# Shaping a minibinder for a LUD domain protein

The target, a LUD domain-containing protein from Chloroflexota: MWTFLLLMNASLSNERIDYMRREGIAHQQSHQQPSIRFISRCTKDKKVKTISMTTNLSHSEFTQLASEQQIEKTVQALQAHGIRVVVFDTSEEARTYVLDLIPDGAGVYDAPSRTLELIGLAEQIEHANHFQSVRAQLSTLDYATQRHEMRKLVAAPDVLVGSIHAITEQGEVLIASAAGSQLGAAVFGASKVIWVVGTQKLVRTLEDGLRRIREYSLPLENERAQQVYGQASAINKLLIVNAEHEPDRITMVLVKQQLGF

The starting binder, 85 residues long: MLSLYELIEKARRFIEERRDPRYEYFINLPRRSDGKIFVFVLRRLPDSPDPENIQIYDEFGEPASEEDRRQIRNAYAYNFSQFGN

Backbone model:
């Protein structure tokens, strides 16, 4: 099973390879090594000029952590709409809470997320012996010949763990996707949904949430997708969750740190 | 044991020596469950995005095994299908 992938465009990779060498990144040393996506953040420091020259997103209004008042307002709105909310100061507390919330033996789909990677949730879920990782099951299948079987696996896990792009002060949850591979589980198929969200993703209005996705999340995802897959991404699908009818189906885990994009 | 840098440089030399200008080339660095990192060279035609059309070679320039091609195609395919967050 392959658990750590990086695609590097060979025509654009020279500077990144030199950066990896200078940062002393040891081949195959331990799980405590920075991931290659974390290496991309380190090379981002040496390539900050590239990102800054295109979008300058490090200074975006959408990187600001929410005030305590905004958090309280958003929590109340989410709860009024049937979404359970828990707030933590640190990602370590959030990680522990999420791992304890998942039942032993549960089929868990951890949707690919920078947020989950940053806090170590993706690694813990995928390597834990007491969870049934959907991503591990997918690795035994062939996309060329078993696409429908793969779709069934991601559509209805016992638990979906992921992140989102924006939450409005009115309790609306916004998630963009290219193919929508995680959206079916979020909308209906998963028995439990756990979203981990840095409070920089709280916005005042639906219009601001759409702006966040278009002006902040999309440029960052395009850069990541170009570096990882050799092609850009797109906002092909947008999910807005206004409310959850089933008590405790959705748990929103807010963290007072900037996590993901 | 070759370092990650040395493995990547080996892959880059393979690309430079055998480059076909019709293709885009990528270096793929998967890690197996035992923690060992492997180096593959991927290539595709720019207007042919289907994962089935990606050609995958090992660090020696030989076609990757069918099992390795399958796993790399899978990761490329469904990782692309999502918008990061």
């Amino acid at each position: 099973m392959w658990t750590f992938l990086l695609l590097m465009n060979a025509s654009l990779s020279n500077e990144r390879i030199d950066y990896m060498r200078r940062e002393g990144i040891a081949h195959q040393q331990s799980h405590q090594q920075p991931s290659i996506r974390f290496i991309s953040r380190c090379t981002k420091d040496k390539k900050v000029k590239t990102i800054s020259m295109t979008t300058n997103l490090s200074h975006s209004e959408f990187t600001q952590l929410a005030s305590e008042q905004q958090i309280e307002k958003t929590v109340q709105a989410l709860q009024a709409h049937g979404i359970r909310v828990v707030v933590f100061d640190t990602s370590e507390e959030a990680r522990t809470y999420v791992l304890d919330l998942i039942p032993d033996g549960a089929g868990v789909y951890d949707a690919p997320s920078r947020t989950l990677e940053l806090i170590g949730l993706a690694e813990q879920i995928e390597h834990a012996n007491h969870f049934q990782s959907v991503r591990a099951q997918l690795s035994t299948l062939d996309y060329a010949t078993q696409r429908h079987e793969m779709r069934k696996l991601v559509a209805a896990p016992d638990v979906l763990v992921g992140s989102i792009h924006a939450i409005t002060e009115q309790g609306e949850v916004l998630i963009a996707s290219a193919a929508g591979s995680q959206l079916g589980a979020a909308v209906f198929g998963a028995s439990k949904v756990i979203w981990v969200v840095g409070t920089q993703k709280l916005v005042r209005t639906l219009e601001d949430g759409l702006r966040r996705i278009r002006e902040y999340s999309l440029p960052l995802e395009n850069e990541r997708a170009q570096q990882v897959y050799g092609q850009a991404s797109a906002i092909n699908k947008l999910l807005i969750v206004n409310a959850e009818h089933e008590p405790d189906r959705i748990t929103m885990v807010l963290v007072k740190q900037q996590l993901g994009f | 044991m070759l370092s990650l840098y040395e493995l990547i440089e080996k892959a880059r030399r393979f690309i430079e020596e055998r480059r076909d200008p019709r293709y885009e080339y990528f270096i793929n660095l998967p890690r197996r469950s035992d923690g060992k990192i492997f180096v593959f060279v991927l290539r595709r035609l720019p207007d042919s995005p289907d994962p089935e059309n990606i050609q995958i070679y090992d660090e020696f320039g030989e076609p990757a095994s069918e099992e390795d091609r399958r796993q790399i195609r899978n990761a490329y395919a469904y990782n692309f299908s999502q918008f990061g967050n």

The binder's first strand pairs with a strand near the target's N-terminus, and its second helix lies against target Tyr143 and Tyr229. Its C-terminal tail reaches into a pocket around target His165 and Glu221. All structures and outcomes here are computed predictions, plausible but untested by experiment.

Each variant mutates the current lead, the best binder so far.

## The second helix and nearby strands

Do tyrosine in place of Arg70 and isoleucine in place of Gln71 undermine the starting design?

Prediction: Yes, they undermine it. In the second helix, Arg70 hydrogen-bonds to the backbone of target Ser139 and Leu141, while Gln71 only grazes the target. Tyrosine probably cannot reproduce arginine's bonds, though the variant's placement is uncertain.

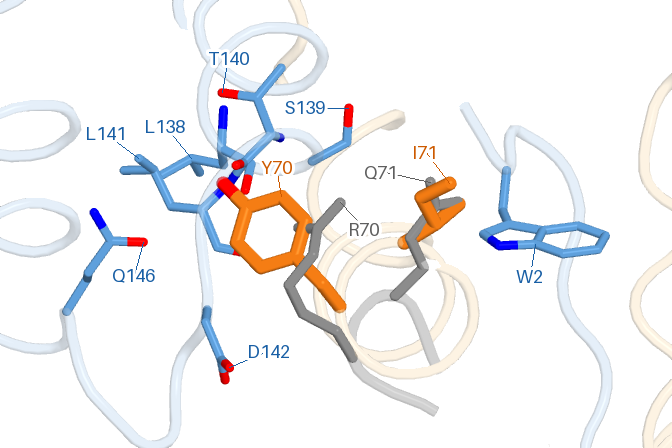
Tyrosine and isoleucine at 70 and 71, overlaid on the earlier pose, with old side chains gray, new ones orange, and target residues, including Ser139 and Leu141, blue. Dashes in these pictures mark polar contacts in a single prediction; the text follows the consensus of the predictions, so the two can differ.

Do phenylalanine in place of both Asn28 and Tyr76, and glutamine in place of Asn79, strengthen or weaken predicted binding?

Prediction: They weaken it. Strand residue Asn28 touches target Leu7, and helix residues Tyr76 and Asn79 bond to target Tyr229. Losing the Tyr76 hydroxyl may matter, but no reliable structure assigns the blame.

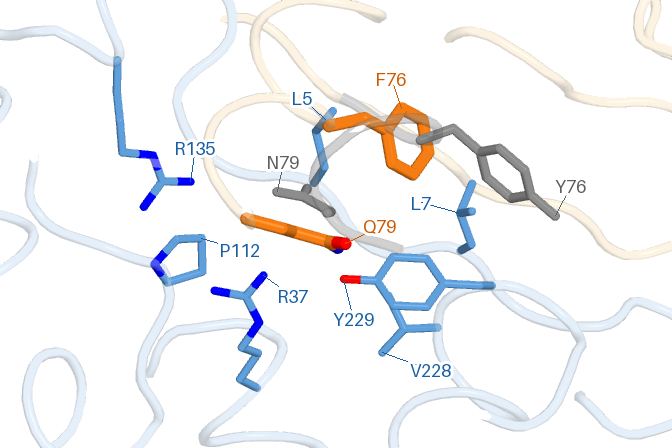
Phenylalanine at 76 and glutamine at 79, overlaid near target Leu7 and Tyr229.

Are glutamine in place of both Phe26 and Ile37, and phenylalanine in place of Ala75, tolerated without loss of predicted affinity?

Prediction: No, affinity is lost. Phe26 rests against target Gly230 and Ala75 against target Leu5, while Ile37 is peripheral. Lost nonpolar contact or crowding could be responsible, but the new arrangement is unresolved.

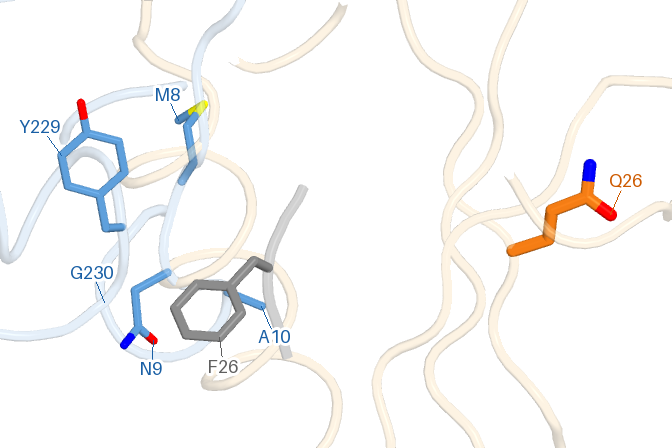
Glutamine at 26, overlaid near target Asn9 and Gly230.

Would leucine in place of Met1 and valine in place of Ala77 likely compromise the binder's hold?

Prediction: Yes, probably. Binder Met1 has no steady partner, whereas Ala77 meets target Tyr143. Branched valine suits helices less than alanine does, a possible cause that no dependable pose confirms.

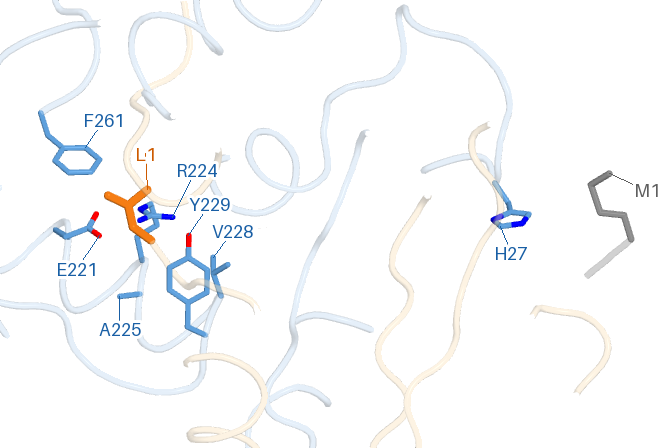
Leucine at 1, overlaid with target His27, Arg224 and Tyr229.

Is predicted binding better with tryptophan in place of Phe26, valine in place of Arg31 and tyrosine in place of Gln82?

Prediction: No better, about the same. Phe26 adjoins target Gly230, and tail residue Gln82 adjoins target Pro112. Arg31 pairs with target Phe4 through its backbone, as valine also could, but the new contacts are uncertain.

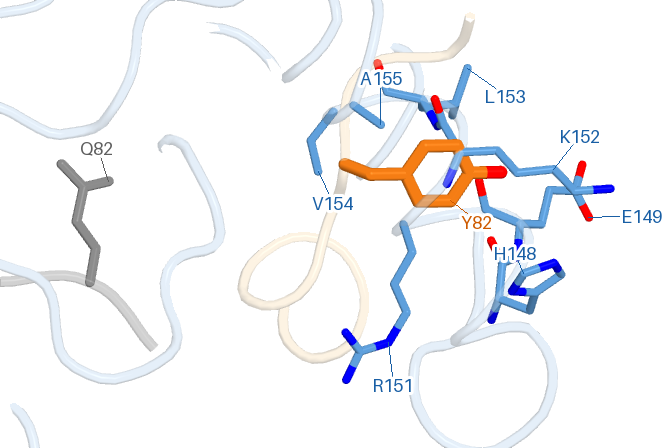
Tyrosine at 82, overlaid with target His148 and Lys152.

Do valine in place of Ile37 and methionine in place of Leu42 undermine the current lead?

Prediction: No, the variant keeps pace. Both second-strand residues only skim the target, so conservative mutations may matter little, although no trustworthy pose emerges.

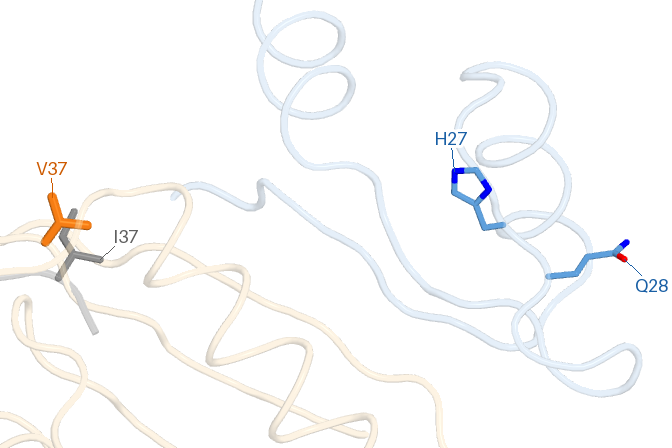
Valine at 37, with target His27 and Gln28.

Do serine in place of Gly35, histidine in place of Ile37 and tryptophan in place of Gln71 strengthen or weaken predicted binding?

Prediction: They weaken it. Gly35 and Ile37 brush target Gln28, and Gln71 brushes target Met1. These faint contacts do not explain the loss, and the variant cannot be placed reliably.

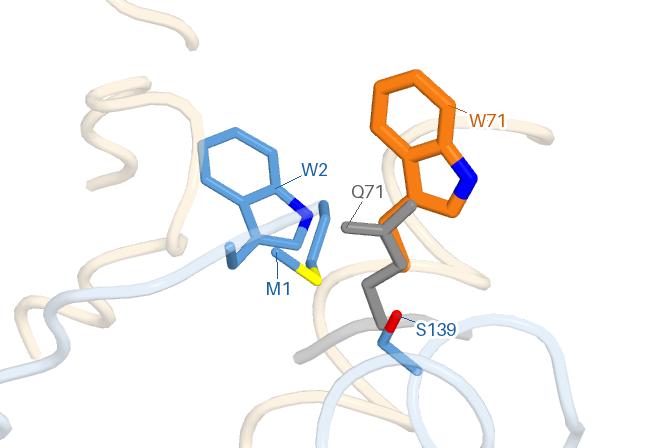
Tryptophan at 71, overlaid near target Met1 and Trp2.

## The paired strand and the target's tyrosines

Is alanine in place of both Pro30 and Phe80 tolerated without loss of predicted affinity?

Prediction: Yes, and affinity improves greatly, making this the current lead. Pro30 touched target Leu5; the binder now shifts, setting Ala30 against target Trp2 and Phe4. Phe80 leaned on target Tyr229 and Gln231, while Ala80 keeps the tyrosine contact and adds a backbone hydrogen bond to it. Removing proline may regularize the strand, and removing the ring may let the helix settle, but neither mutation is tested alone.

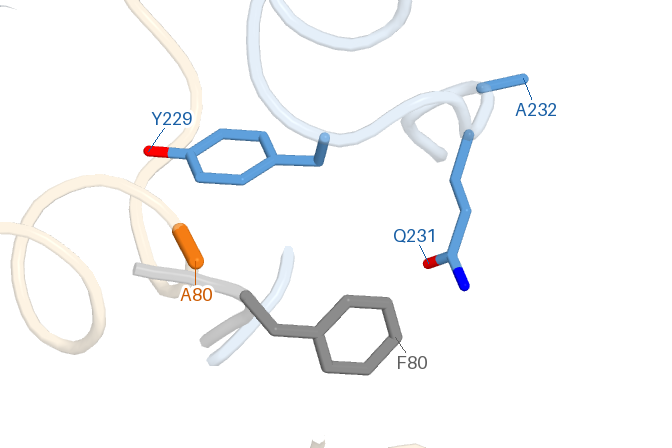
Alanine at 80, with target Tyr229 and Gln231.

Would phenylalanine in place of Tyr76, glutamine in place of Asn79 and glutamate in place of Gln82 likely compromise the hold?

Prediction: Unlikely; it stays about the same. Phe76 retains contact with target Phe4 and Tyr229, and Glu82 retains the hydrogen bond to target Ser181. Gln79 adds a bond to the backbone of target Trp2, without evident net benefit.

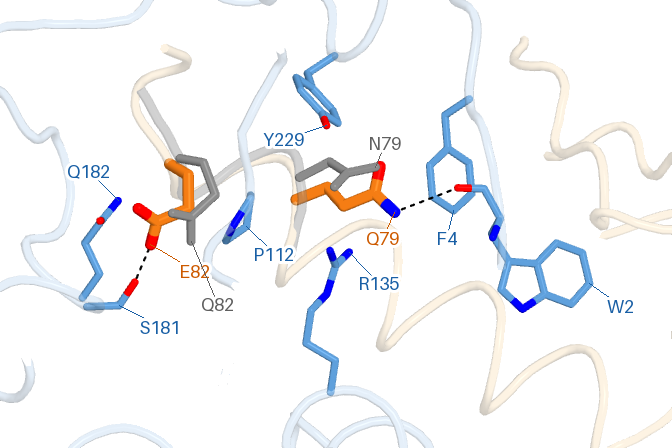
Glutamine at 79 and glutamate at 82, with target Trp2, Ser181 and Tyr229.

Is predicted binding better with methionine in place of Leu29, glutamate in place of Asp50 and phenylalanine in place of Ala77?

Prediction: No, essentially unchanged. Met29 preserves backbone pairing with target Leu5, and Phe77 still meets target Tyr143. The longer Glu50 forms a salt bridge with target Arg147, yet added contacts need not mean a better design.

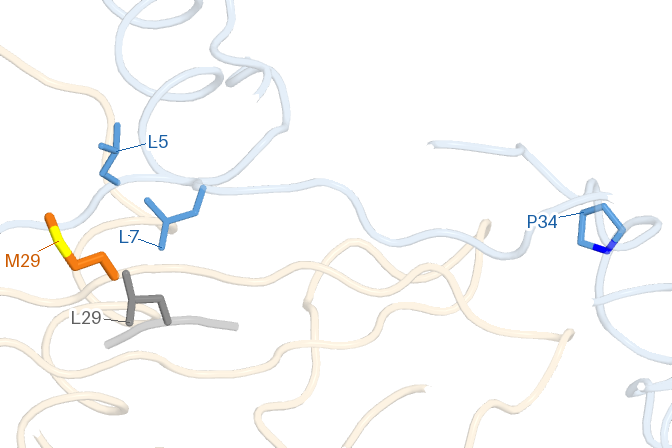
Methionine at 29, with target Leu5, Leu7 and Pro34.

Do isoleucine in place of Met1, arginine in place of Ser3 and tyrosine in place of Ala77 undermine the current lead?

Prediction: Yes, severely. Positions 1 and 3 lose their light contact with target Gln29, while Tyr77 stays against target Tyr143. The previous variant tolerates both a ring at 77 and lost Gln29 contacts, so the size of this drop is unexplained.

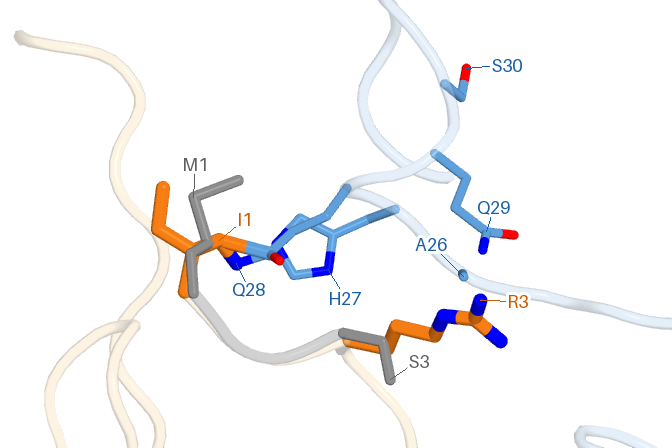
Isoleucine at 1 and arginine at 3, with target Ala26 and Gln29.

## The tail pocket and its surroundings

Do methionine in place of both Asn28 and Ala80, and isoleucine in place of Gly84, strengthen or weaken predicted binding?

Prediction: They weaken it greatly. Met28 trades target Leu6 for Phe4 and Leu7, and Met80 loses the backbone bond to target Tyr229. Ile84 reaches target Arg114 and Arg224 but drops glycine's backbone bond to target Glu221. Renewed bulk at 80, or a greasy group among charges at 84, could be the cause.

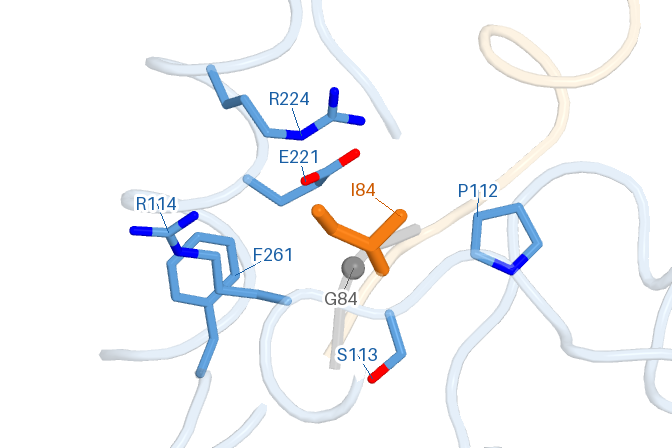
Isoleucine at 84, with target Arg114, Glu221 and Arg224.

Are arginine in place of Ile15, leucine in place of Arg31 and aspartate in place of Phe83 tolerated without loss of predicted affinity?

Prediction: No, affinity falls sharply, and no credible pose remains. Ile15 is marginal, and Arg31 bonds to target Thr3 and Gln32. Phe83 fills a pocket lined by target His165, Leu218, Glu221 and Ile235, so burying a negative charge there is the likeliest culprit.

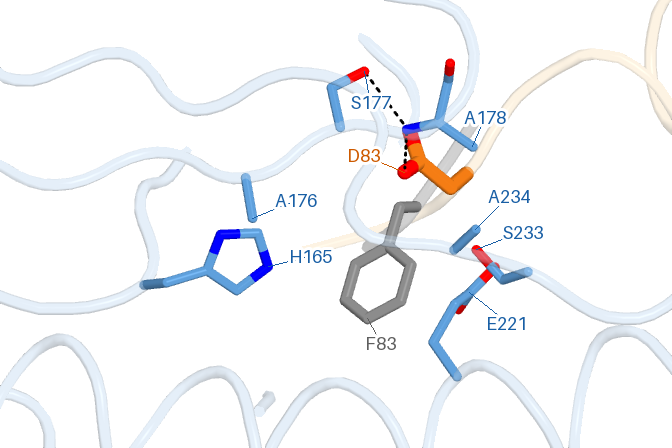
Aspartate at 83, with target His165, Ala176 and Glu221.

Would isoleucine in place of Leu7, leucine in place of Arg19 and asparagine in place of Asp50 likely compromise the hold?

Prediction: Yes, badly. Loop residue Arg19 hydrogen-bonds to the backbone of target Ala10, which leucine's side chain cannot do. That loss may contribute, as the other two positions give up only faint contacts.

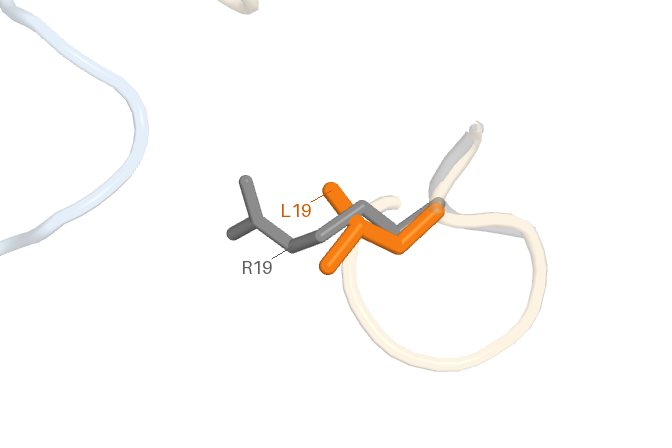
Leucine at 19, with the old binder laid onto the new pose and no target residue close enough to draw.

Is predicted binding better with glutamine in place of both Pro51 and Gly84, and serine in place of Ala80?

Prediction: Better, yes, and this becomes the current lead. Gln84 keeps glycine's backbone bonds to target His165 and Glu221, adds a bond to the backbone of target Arg114, and nestles against target Pro112 and Arg224. Ser80 stays against target Tyr229, which Gln51 just reaches. A flexible polar chain plausibly suits this pocket's rim better than isoleucine, though the three mutations share the credit.

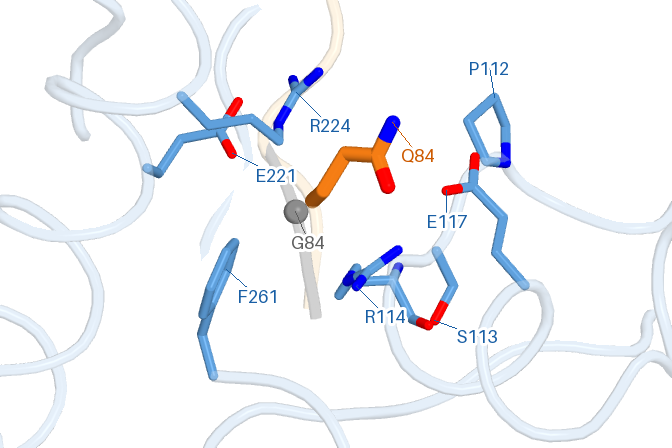
Glutamine at 84, with target Pro112, Arg114 and Glu221.

Do glutamate in place of Tyr5, leucine in place of Phe26 and phenylalanine in place of Asn28 undermine the current lead?

Prediction: No, they build on it and are carried forward. Position 5 has no steady contact either way, and Leu26 keeps target Leu6 and Asn9 as neighbours. Asn28 touched target Leu6, whereas Phe28 spans target Leu6 and Tyr229, perhaps joining two nonpolar patches. Phe28 also appears in an earlier losing variant, so the pose or companion mutations probably matter.

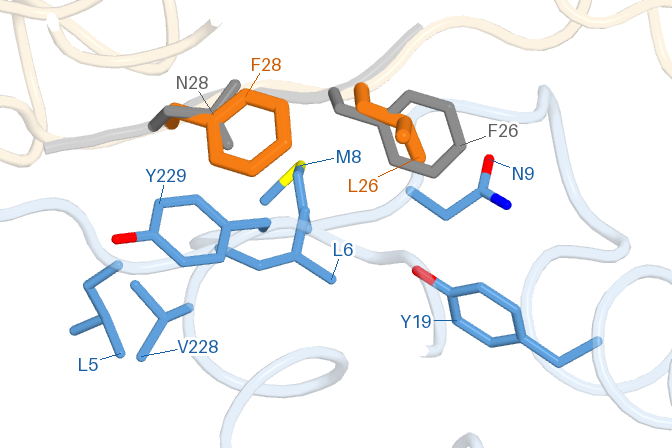
Leucine at 26 and phenylalanine at 28, with target Leu6, Asn9 and Tyr229.

Do glutamine in place of Arg31, isoleucine in place of Ala75 and tyrosine in place of Asn85 strengthen or weaken predicted binding?

Prediction: They weaken it greatly. Arg31 pairs with target Thr3, Ala75 sits against target Trp2 and Phe4, and Asn85 hydrogen-bonds to target Ser113, Thr115 and Ser163. Larger side chains at 75 and 85 may not fit, but the resulting geometry is unclear.

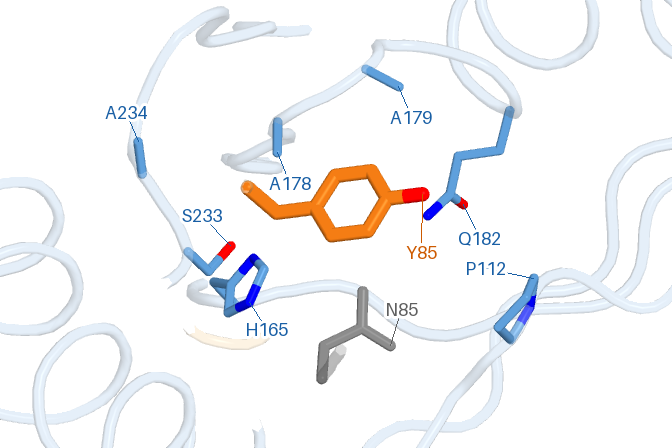
Tyrosine at 85, overlaid near target Pro112 and His165.

## What this target wants

The best design overall carries Glu5, Leu26, Phe28, Ala30, Gln51, Ser80 and Gln84, and is predicted to bind far better than the start, through a confidently modelled interface.

Its sequence: MLSLEELIEKARRFIEERRDPRYEYLIFLARRSDGKIFVFVLRRLPDSPDQENIQIYDEFGEPASEEDRRQIRNAYAYNSSQFQN

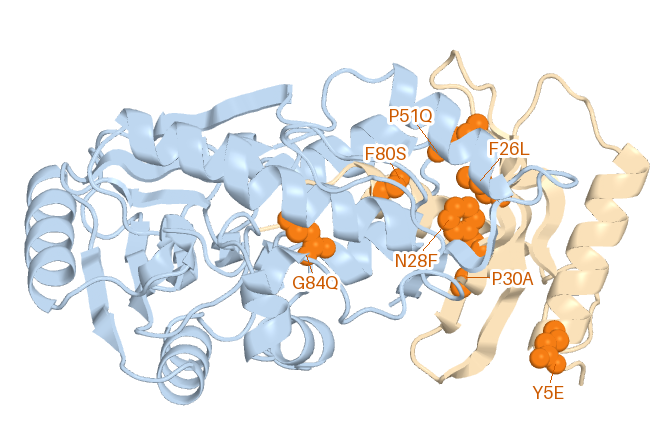
The final complex, with the target pale blue, the binder pale orange and mutated side chains as orange spheres.

The predictions favor a binder strand, around positions 25 to 31, whose backbone pairs with the target's N-terminal segment and which offers nonpolar side chains at 26, 28 and 30. On the second helix, they favor Arg70 and Asn74 bonding to target backbone, a small residue at 75 against target Trp2 and Phe4, and an aromatic ring at 76 with alanine or serine at 80 beside target Tyr229. In the tail, they favor Phe83 filling the pocket, followed by hydrogen-bonding Gln84 and Asn85.

They argue against proline at 30, bulk at 75, 80 or 85, aspartate at 83, isoleucine at 84, and removing Arg19 or Arg70. Because every variant combines mutations, each of these single-position preferences remains an inference.